A site that mixes greasy side chains with charged and polar ones poses a chemical problem: a binder must cover the first kind without stranding the second away from water. Here that site lay on an immunoglobulin-like domain-containing protein from Priestia, and the binder was a nanobody. All structures and binding effects below came from computation, and none was measured.

Target: MNTDGGTITLSAVSKKYDKTQFGFFVIQNNSTHTLTIPYENTADHLKDGKWYEVMLNGLEFPDKNVTLKPGKSFKQDIATPNYKVGKYRFVQHFKDENGKEYVLAAPFEIVWPSLKNVLGQFD

Starting nanobody: QVQLVESGGGLVQAGGSLRLSCAASGNLSGFSIYGWYRQTPGSQRELVATIFFGFDGEAGNTNYVDSVKGRFTISGDNAKNTVYLQMSSLKPEDTAVYYCNLVNFRISSREFYRYWGQGTQVTVSS

Computed backbone of the complex, before any changes:
């Protein structure tokens, strides 16, 4: 996302996660703005070319924000075992120091684990 | 704590069939991976088959090692927290102690936990 003072990006660390992995997403502030980013985040499920917000029972976020100064990054995660296999986008809302609101999304996919990954991850 | 109880092992003639069961105690939620492993004396424990259960109880992919494909079938009954290994066309080389394994994701702790059964002997005579 371009701003009047540079770019702000949200990216998945990987495009695919199996259900034995946590998904990781990085917000990079390459702008001159200071950002306020809540820990609260959401994901949308892609079905038939449309996005639907995923509703997870029992999911809680810390009731706090992160201040993300120019040049800094912030990493969020999701617990993929709580999600069905499919295509998604991670969605993050945040604000700058002037109260301007932003929303960014990063696509990712959740897949069943491969046999190799099961054997290698729990030993 | 979760405990796994295996049953169904025994002695069978080559070409015969056995059905192994593995029942998990307690209330399991979230993602689960059940596996059957086998071990012969002097060897490492080997994977035989896996079945995945998703967060909503949906049975996922099954996987088999090549040596048992077409002869063994893993299945599950999610309501009973139980998985089965149907073994057909048994061969003397299938003789082993068979172990059930469970990996379960617990939503509250955001951690995976691994459990093993005590094993059940399968002996295939010629």
């Amino acid at each position: 996302m371009n701003t009047d003072g540079g770019t702000i990006t949200l990216s998945a660390v990987s495009k695919k996660y199996d259900k034995t992995q946590f998904g990781f997403f990085v917000i990079q502030n390459n702008s001159t703005h200071t950002l306020t980013i809540p820990y609260e985040n959401t994901a949308d499920h892609l079905k038939d070319g449309k996005w639907y917000e995923v509703m997870l029972n029992g999911l809680e976020f810390p009731d706090k924000n992160v201040t993300l100064k120019p040049g800094k990054s912030f990493k969020q995660d999701i617990a993929t075992p709580n999600y069905k296999v499919g295509k998604y986008r991670f969605v993050q809302h945040f604000k700058d120091e002037n109260g301007k609101e932003y929303v960014l999304a990063a696509p990712f996919e959740i897949v069943w684990p491969s046999l190799k990954n099961v054997l290698g991850q729990f030993d | 704590q979760v405990q796994l109880v295996e049953s169904g092992g025994g002695l069978v003639q080559a070409g015969g069939s056995l059905r192994l069961s593995c029942a998990a105690s307690g209330n399991l939620s979230g993602f689960s991976i059940y596996g059957w492993y086998r071990q012969t004396p002097g060897s490492q424990r080997e994977l035989v088959a896996t079945i995945f259960f998703g967060f909503d109880g949906e049975a996922g992919n099954t996987n088999y090692v090549d040596s048992v494909k077409g002869r063994f079938t893993i299945s599950g009954d999610n309501a009973k927290n139980t998985v089965y290994l149907q073994m057909s066309s048994l061969k003397p080389e299938d003789t082993a102690v068979y172990y059930c394994n469970l990996v379960n994701f617990r939503i509250s702790s955001r951690e995976f936990y691994r459990y093993w059964g005590q094993g059940t002997q399968v002996t295939v005579s010629s």

Residues are numbered sequentially along each chain, without an antibody scheme, and belong to the binder unless marked as the target's. Each variant was built on, and compared with, the best so far, called the working design.

## Variant 1: F55W+I107D+R110V

In summary, F55W+I107D+R110V was a predicted setback. F55 in CDR2 had rested on target N82, which I107 in CDR3 grazed, while R110 lay against target F22 and formed a salt bridge with target D77. The variant had no reliable pose, and no single swap could be blamed.

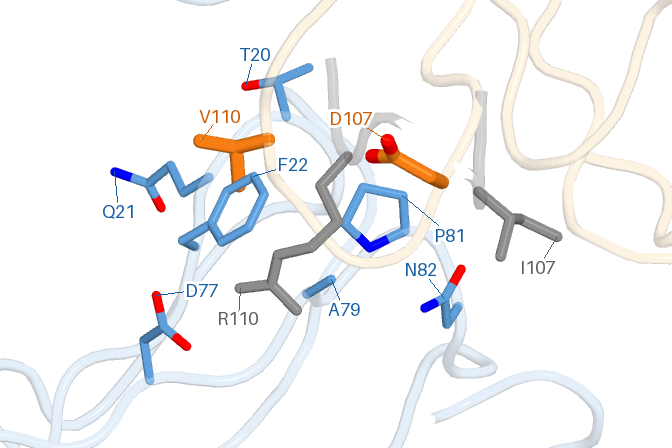
R110V and I107D on the earlier pose near target F22, D77 and N82, with old side chains gray, new ones orange and target residues blue. Dashes in these pictures mark polar contacts in a single prediction; the text counts only contacts that most of the models share.

## Variant 2: R110P

Weaker binding was computed for R110P, with no dependable pose. Proline cannot pair with target D77 and also constrains the backbone, so either lost charge or altered loop shape may have mattered.

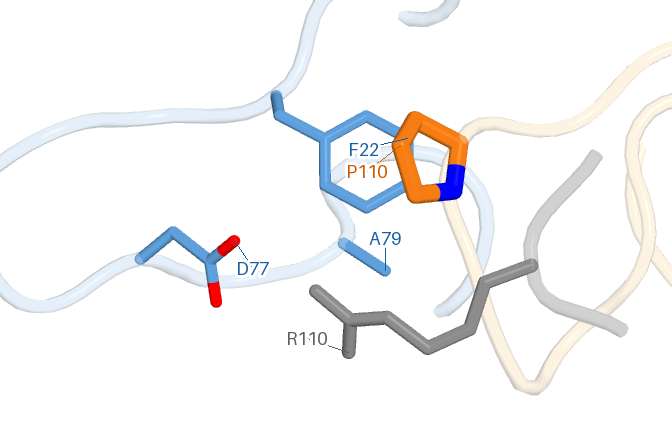
R110P on the earlier pose, near target F22, D77 and A79.

## Variant 3: F112L

F112L likely made the nanobody a far looser binder. The CDR3 phenylalanine had packed against target T20 and F122, whereas the leucine variant could not be placed confidently. A broad aromatic face seemed to matter here.

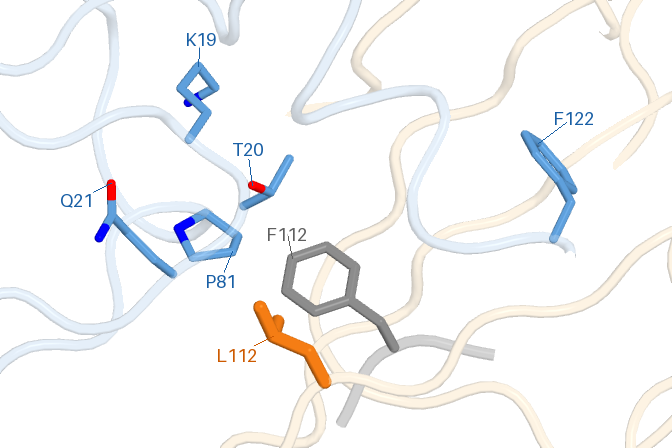
F112L near target T20 and F122.

## Variant 4: F52N

The predicted effect of F52N was about neutral, and F52 stayed. This CDR2 ring had covered target W112, P113 and V118; asparagine retained only target W112. The pose shifted, and new contacts from T50, N63 and V103 perhaps compensated.

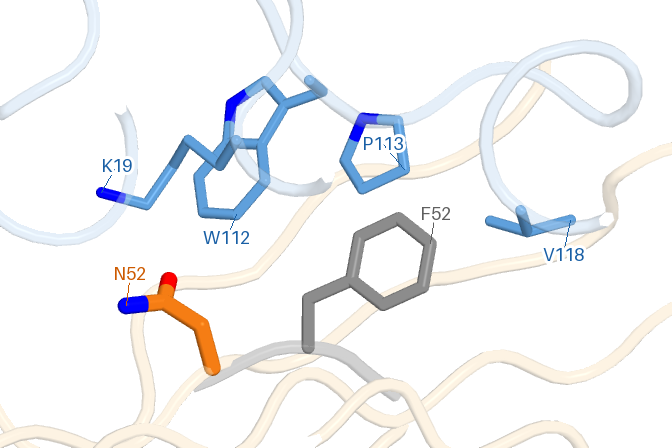
F52N near target W112, P113 and V118.

## Variant 5: F112G

F112G amounted to a modelled setback, without a trustworthy pose. Glycine left no side chain to meet target T20 and F122. Its penalty was milder than leucine's, however, which lost bulk alone could not explain.

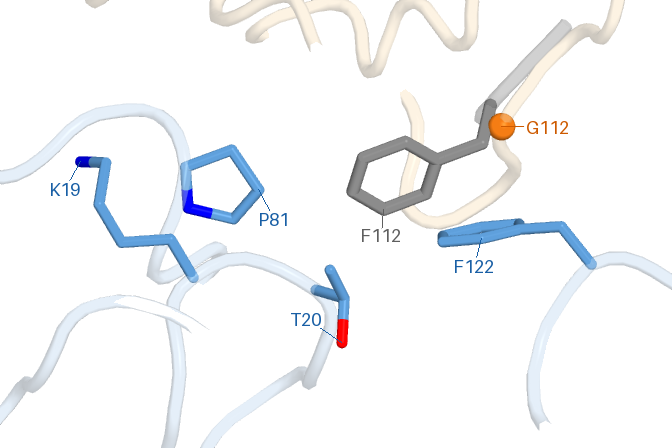
F112G on the earlier pose, near target T20 and F122.

## Variant 6: F31E

Much weaker binding was computed for F31E. F31 in CDR1 had nestled among target K19, T20, P81, W112 and P113, and no convincing pose survived the swap. Despite the nearby lysine, a carboxylate probably suited these largely nonpolar contacts poorly.

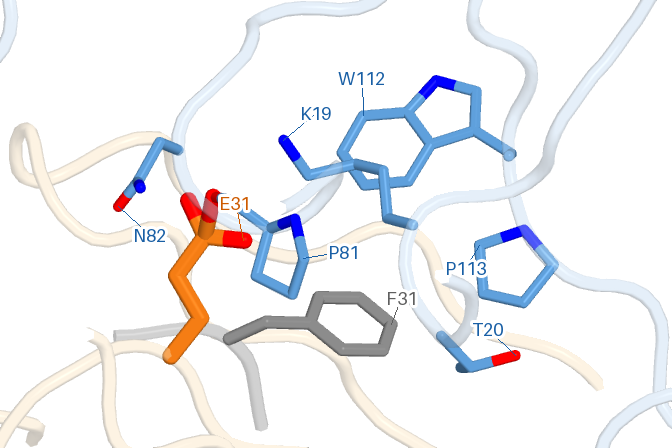
F31E near target K19, T20, P81, W112 and P113.

## Variant 7: F55V+F112W

F55V+F112W likely gave a tighter binder, and it became the working design. V55 traded packing on target N82 for glancing contacts with target K19, P81, Y83 and K84. Binder W112 kept target T20 and F122, added target V118 and Q121, and hydrogen-bonded to that glutamine. Indole's larger face and NH donor offered a plausible explanation, though the two swaps were not separated.

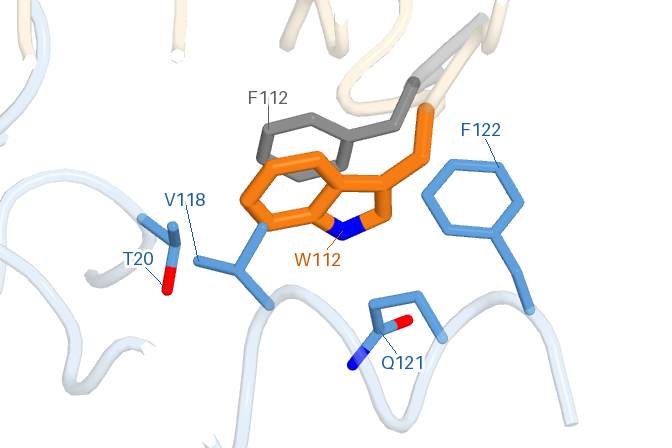
F112W near target T20, V118, Q121 and F122, with the old binder laid onto the new pose.

## Variant 8: W112L

The modelled effect of W112L was detrimental. Leucine merely brushed target Q121, giving up the hydrogen bond and the indole's packing. Although I33 and Y37 reached target F122, F31 lost target W112 and P113. This single swap supported the case for a large ring.

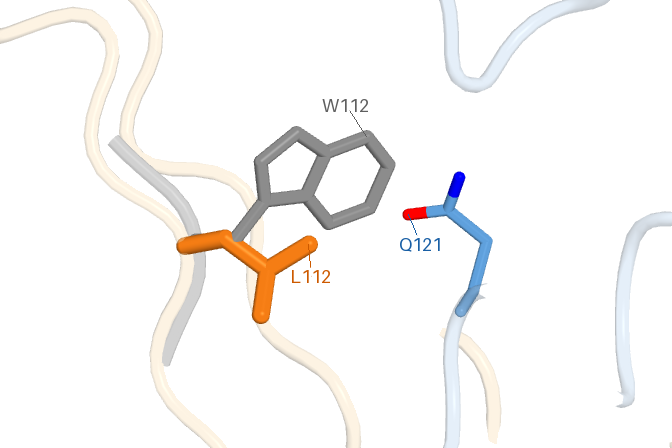
W112L near target Q121, with the old binder laid onto the new pose.

## Variant 9: F53I+F105W+R106D

Overall, F53I+F105W+R106D was a predicted improvement, and all three swaps were carried forward. Position 53 in CDR2 still skimmed target W112. In CDR3, position 105 still packed on target T20, and position 106 had no steady contact before or after. The contacts did not explain the gain.

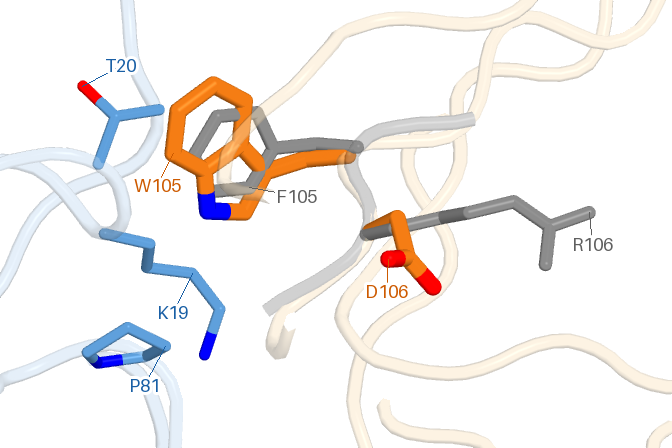
F105W and R106D, with target K19, T20 and P81.

## Variant 10: F31L

Essentially unaltered binding was computed for F31L, so F31 remained. Leucine held target W112 and P113 but released target K19 and T20. Its nonpolar character, together with new contacts from F52, V55 and E58, may have limited the cost.

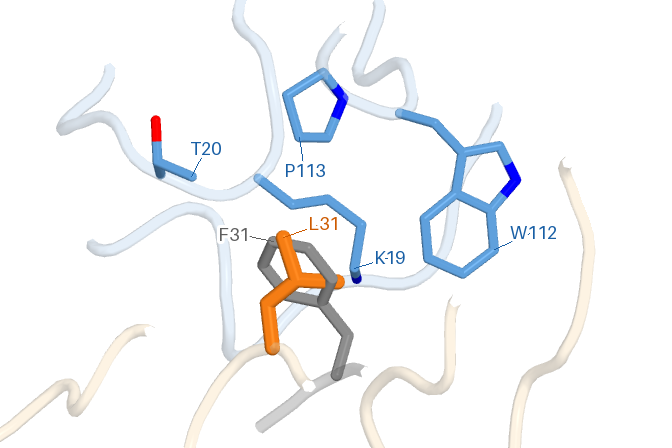
F31L near target K19, T20, W112 and P113.

## Variant 11: G30N

G30N likely tightened binding and joined the working design. The CDR1 glycine had made no lasting contact, whereas asparagine packed on target P81 and hydrogen-bonded to target N82. V55 also settled against target Y83 and K84. A small amide apparently suited this polar edge.

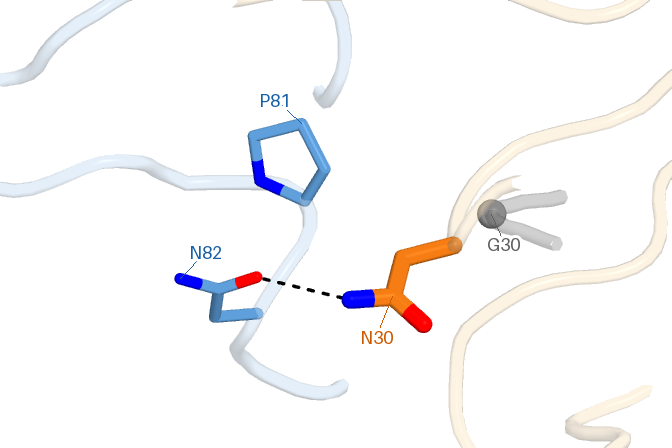
G30N near target P81 and N82.

## Variant 12: F31W+G54P

The expected effect of F31W+G54P was strongly detrimental. W31 kept only target K19 from the phenylalanine's contacts, while P54 in CDR2 pressed on target W112, which glycine had only grazed. The pose moved, and N30 left target P81. An oversized ring or a stiffened loop could have been responsible.

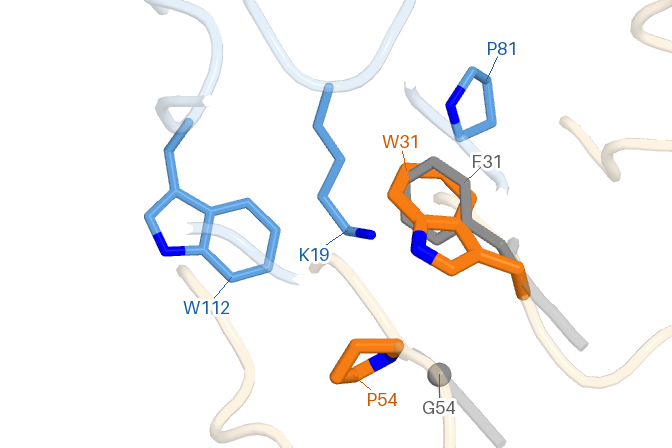
F31W and G54P near target K19, P81 and W112, with the old binder laid onto the new pose.

## Variant 13: F31I+I53Q+R114I

F31I+I53Q+R114I came out as a large predicted setback. I31 touched target K19 and P81 but lost target T20, W112 and P113. Position 53 still barely met target W112, and position 114 in CDR3 stayed on target F122. Suspicion fell on position 31, though that swap was not isolated.

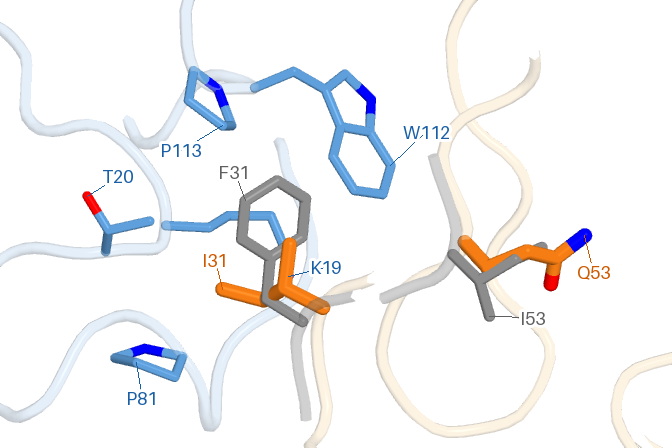
F31I and I53Q near target K19, T20, P81, W112 and P113.

## Variant 14: I33L+W112F

Weaker binding was computed for I33L+W112F. L33 in CDR1 added target L119 to its contacts with target L115 and V118, and F112 packed on the same residues as the tryptophan. Elsewhere, W105 lost a hydrogen bond to the backbone of target T20. Touching more residues at the swapped positions was evidently no guarantee of a better fit.

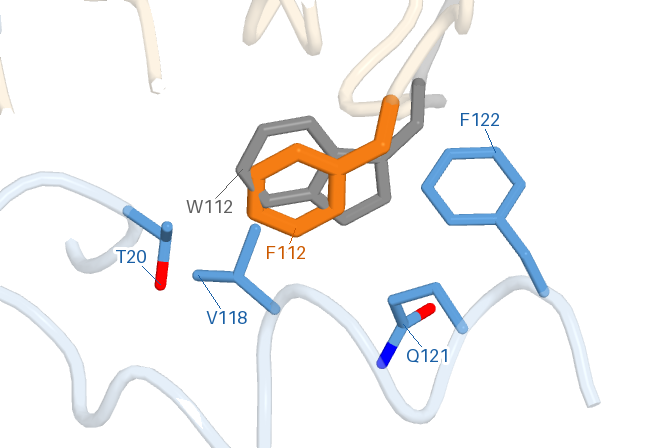
W112F near target T20, V118, Q121 and F122.

## Variant 15: E58V+A59I+V103L

E58V+A59I+V103L likely loosened binding. E58 in CDR2 had formed a salt bridge with target K19, packed on target K84 and W112, and hydrogen-bonded to the backbone of target V85. Neither V58 nor I59 made steady contact, while L103 in CDR3 stayed on target F122. Losing glutamate's polar pairings was a plausible cause, but N30 also lost its contacts.

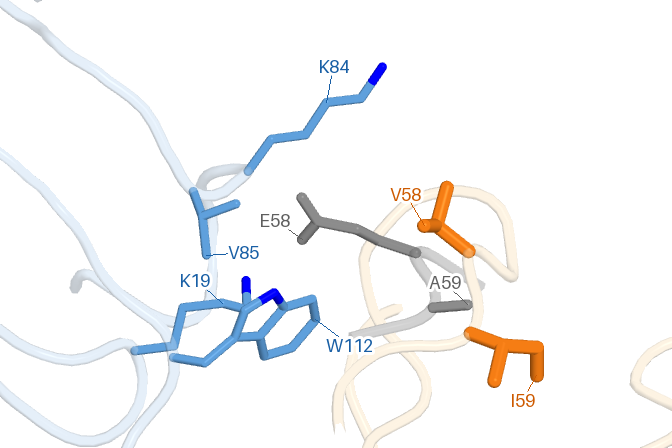
E58V and A59I near target K19, K84, V85 and W112.

## Variant 16: V103A

The predicted effect of V103A was favorable, and it was kept. Alanine still packed on target F122. Binder W112 regained its hydrogen bond to target Q121 while shedding some packing, and framework N61 reached target W112. The smaller side chain may have let its neighbors settle differently.

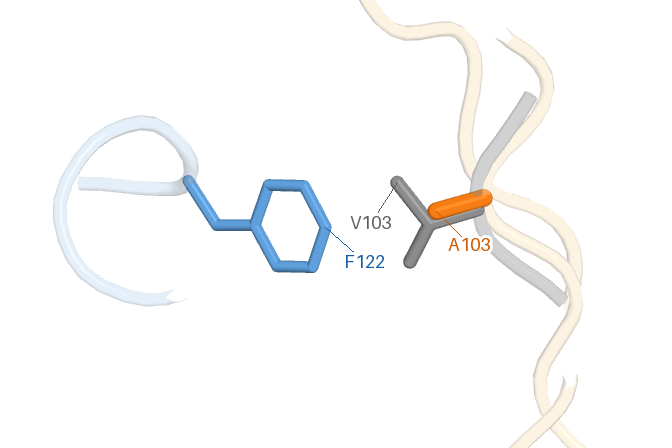
V103A beside target F122.

## What the target asked for

The best design carried G30N+F53I+F55V+V103A+F105W+R106D+F112W. It was predicted to bind far better than the start, with a confidently modelled interface.

Final nanobody: QVQLVESGGGLVQAGGSLRLSCAASGNLSNFSIYGWYRQTPGSQRELVATIFIGVDGEAGNTNYVDSVKGRFTISGDNAKNTVYLQMSSLKPEDTAVYYCNLANWDISSREWYRYWGQGTQVTVSS

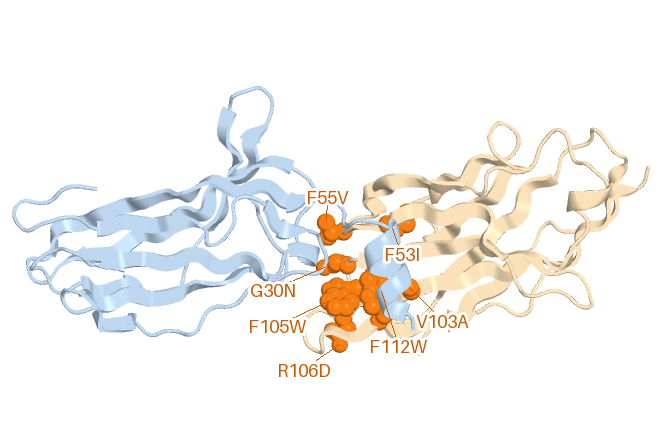
The final complex, with the target pale blue, the binder pale orange and side chains changed from the start as orange spheres.

The predictions favored two main nonpolar anchors. Position 112 called for a large aromatic against target V118 and F122, preferably tryptophan, which could also hydrogen-bond to target Q121. Position 31 called for a hydrophobe against target W112 and P113, with phenylalanine and leucine performing about equally.

Around these, the predictions favored an amide at 30 for target N82 and a small side chain at 103 beside target F122. Keeping R110 against target F22 and E58 near the backbone of target V85 also looked advisable. V55, I53, W105 and D106 arrived in groups, so their separate worth stayed uncertain, while position 52 tolerated asparagine.

The swaps to avoid, by these predictions, were leucine or glycine at 112, glutamate at 31 and proline at 110. Tryptophan or isoleucine at 31 and valine at 58 were also suspect, although each was tried only alongside other swaps.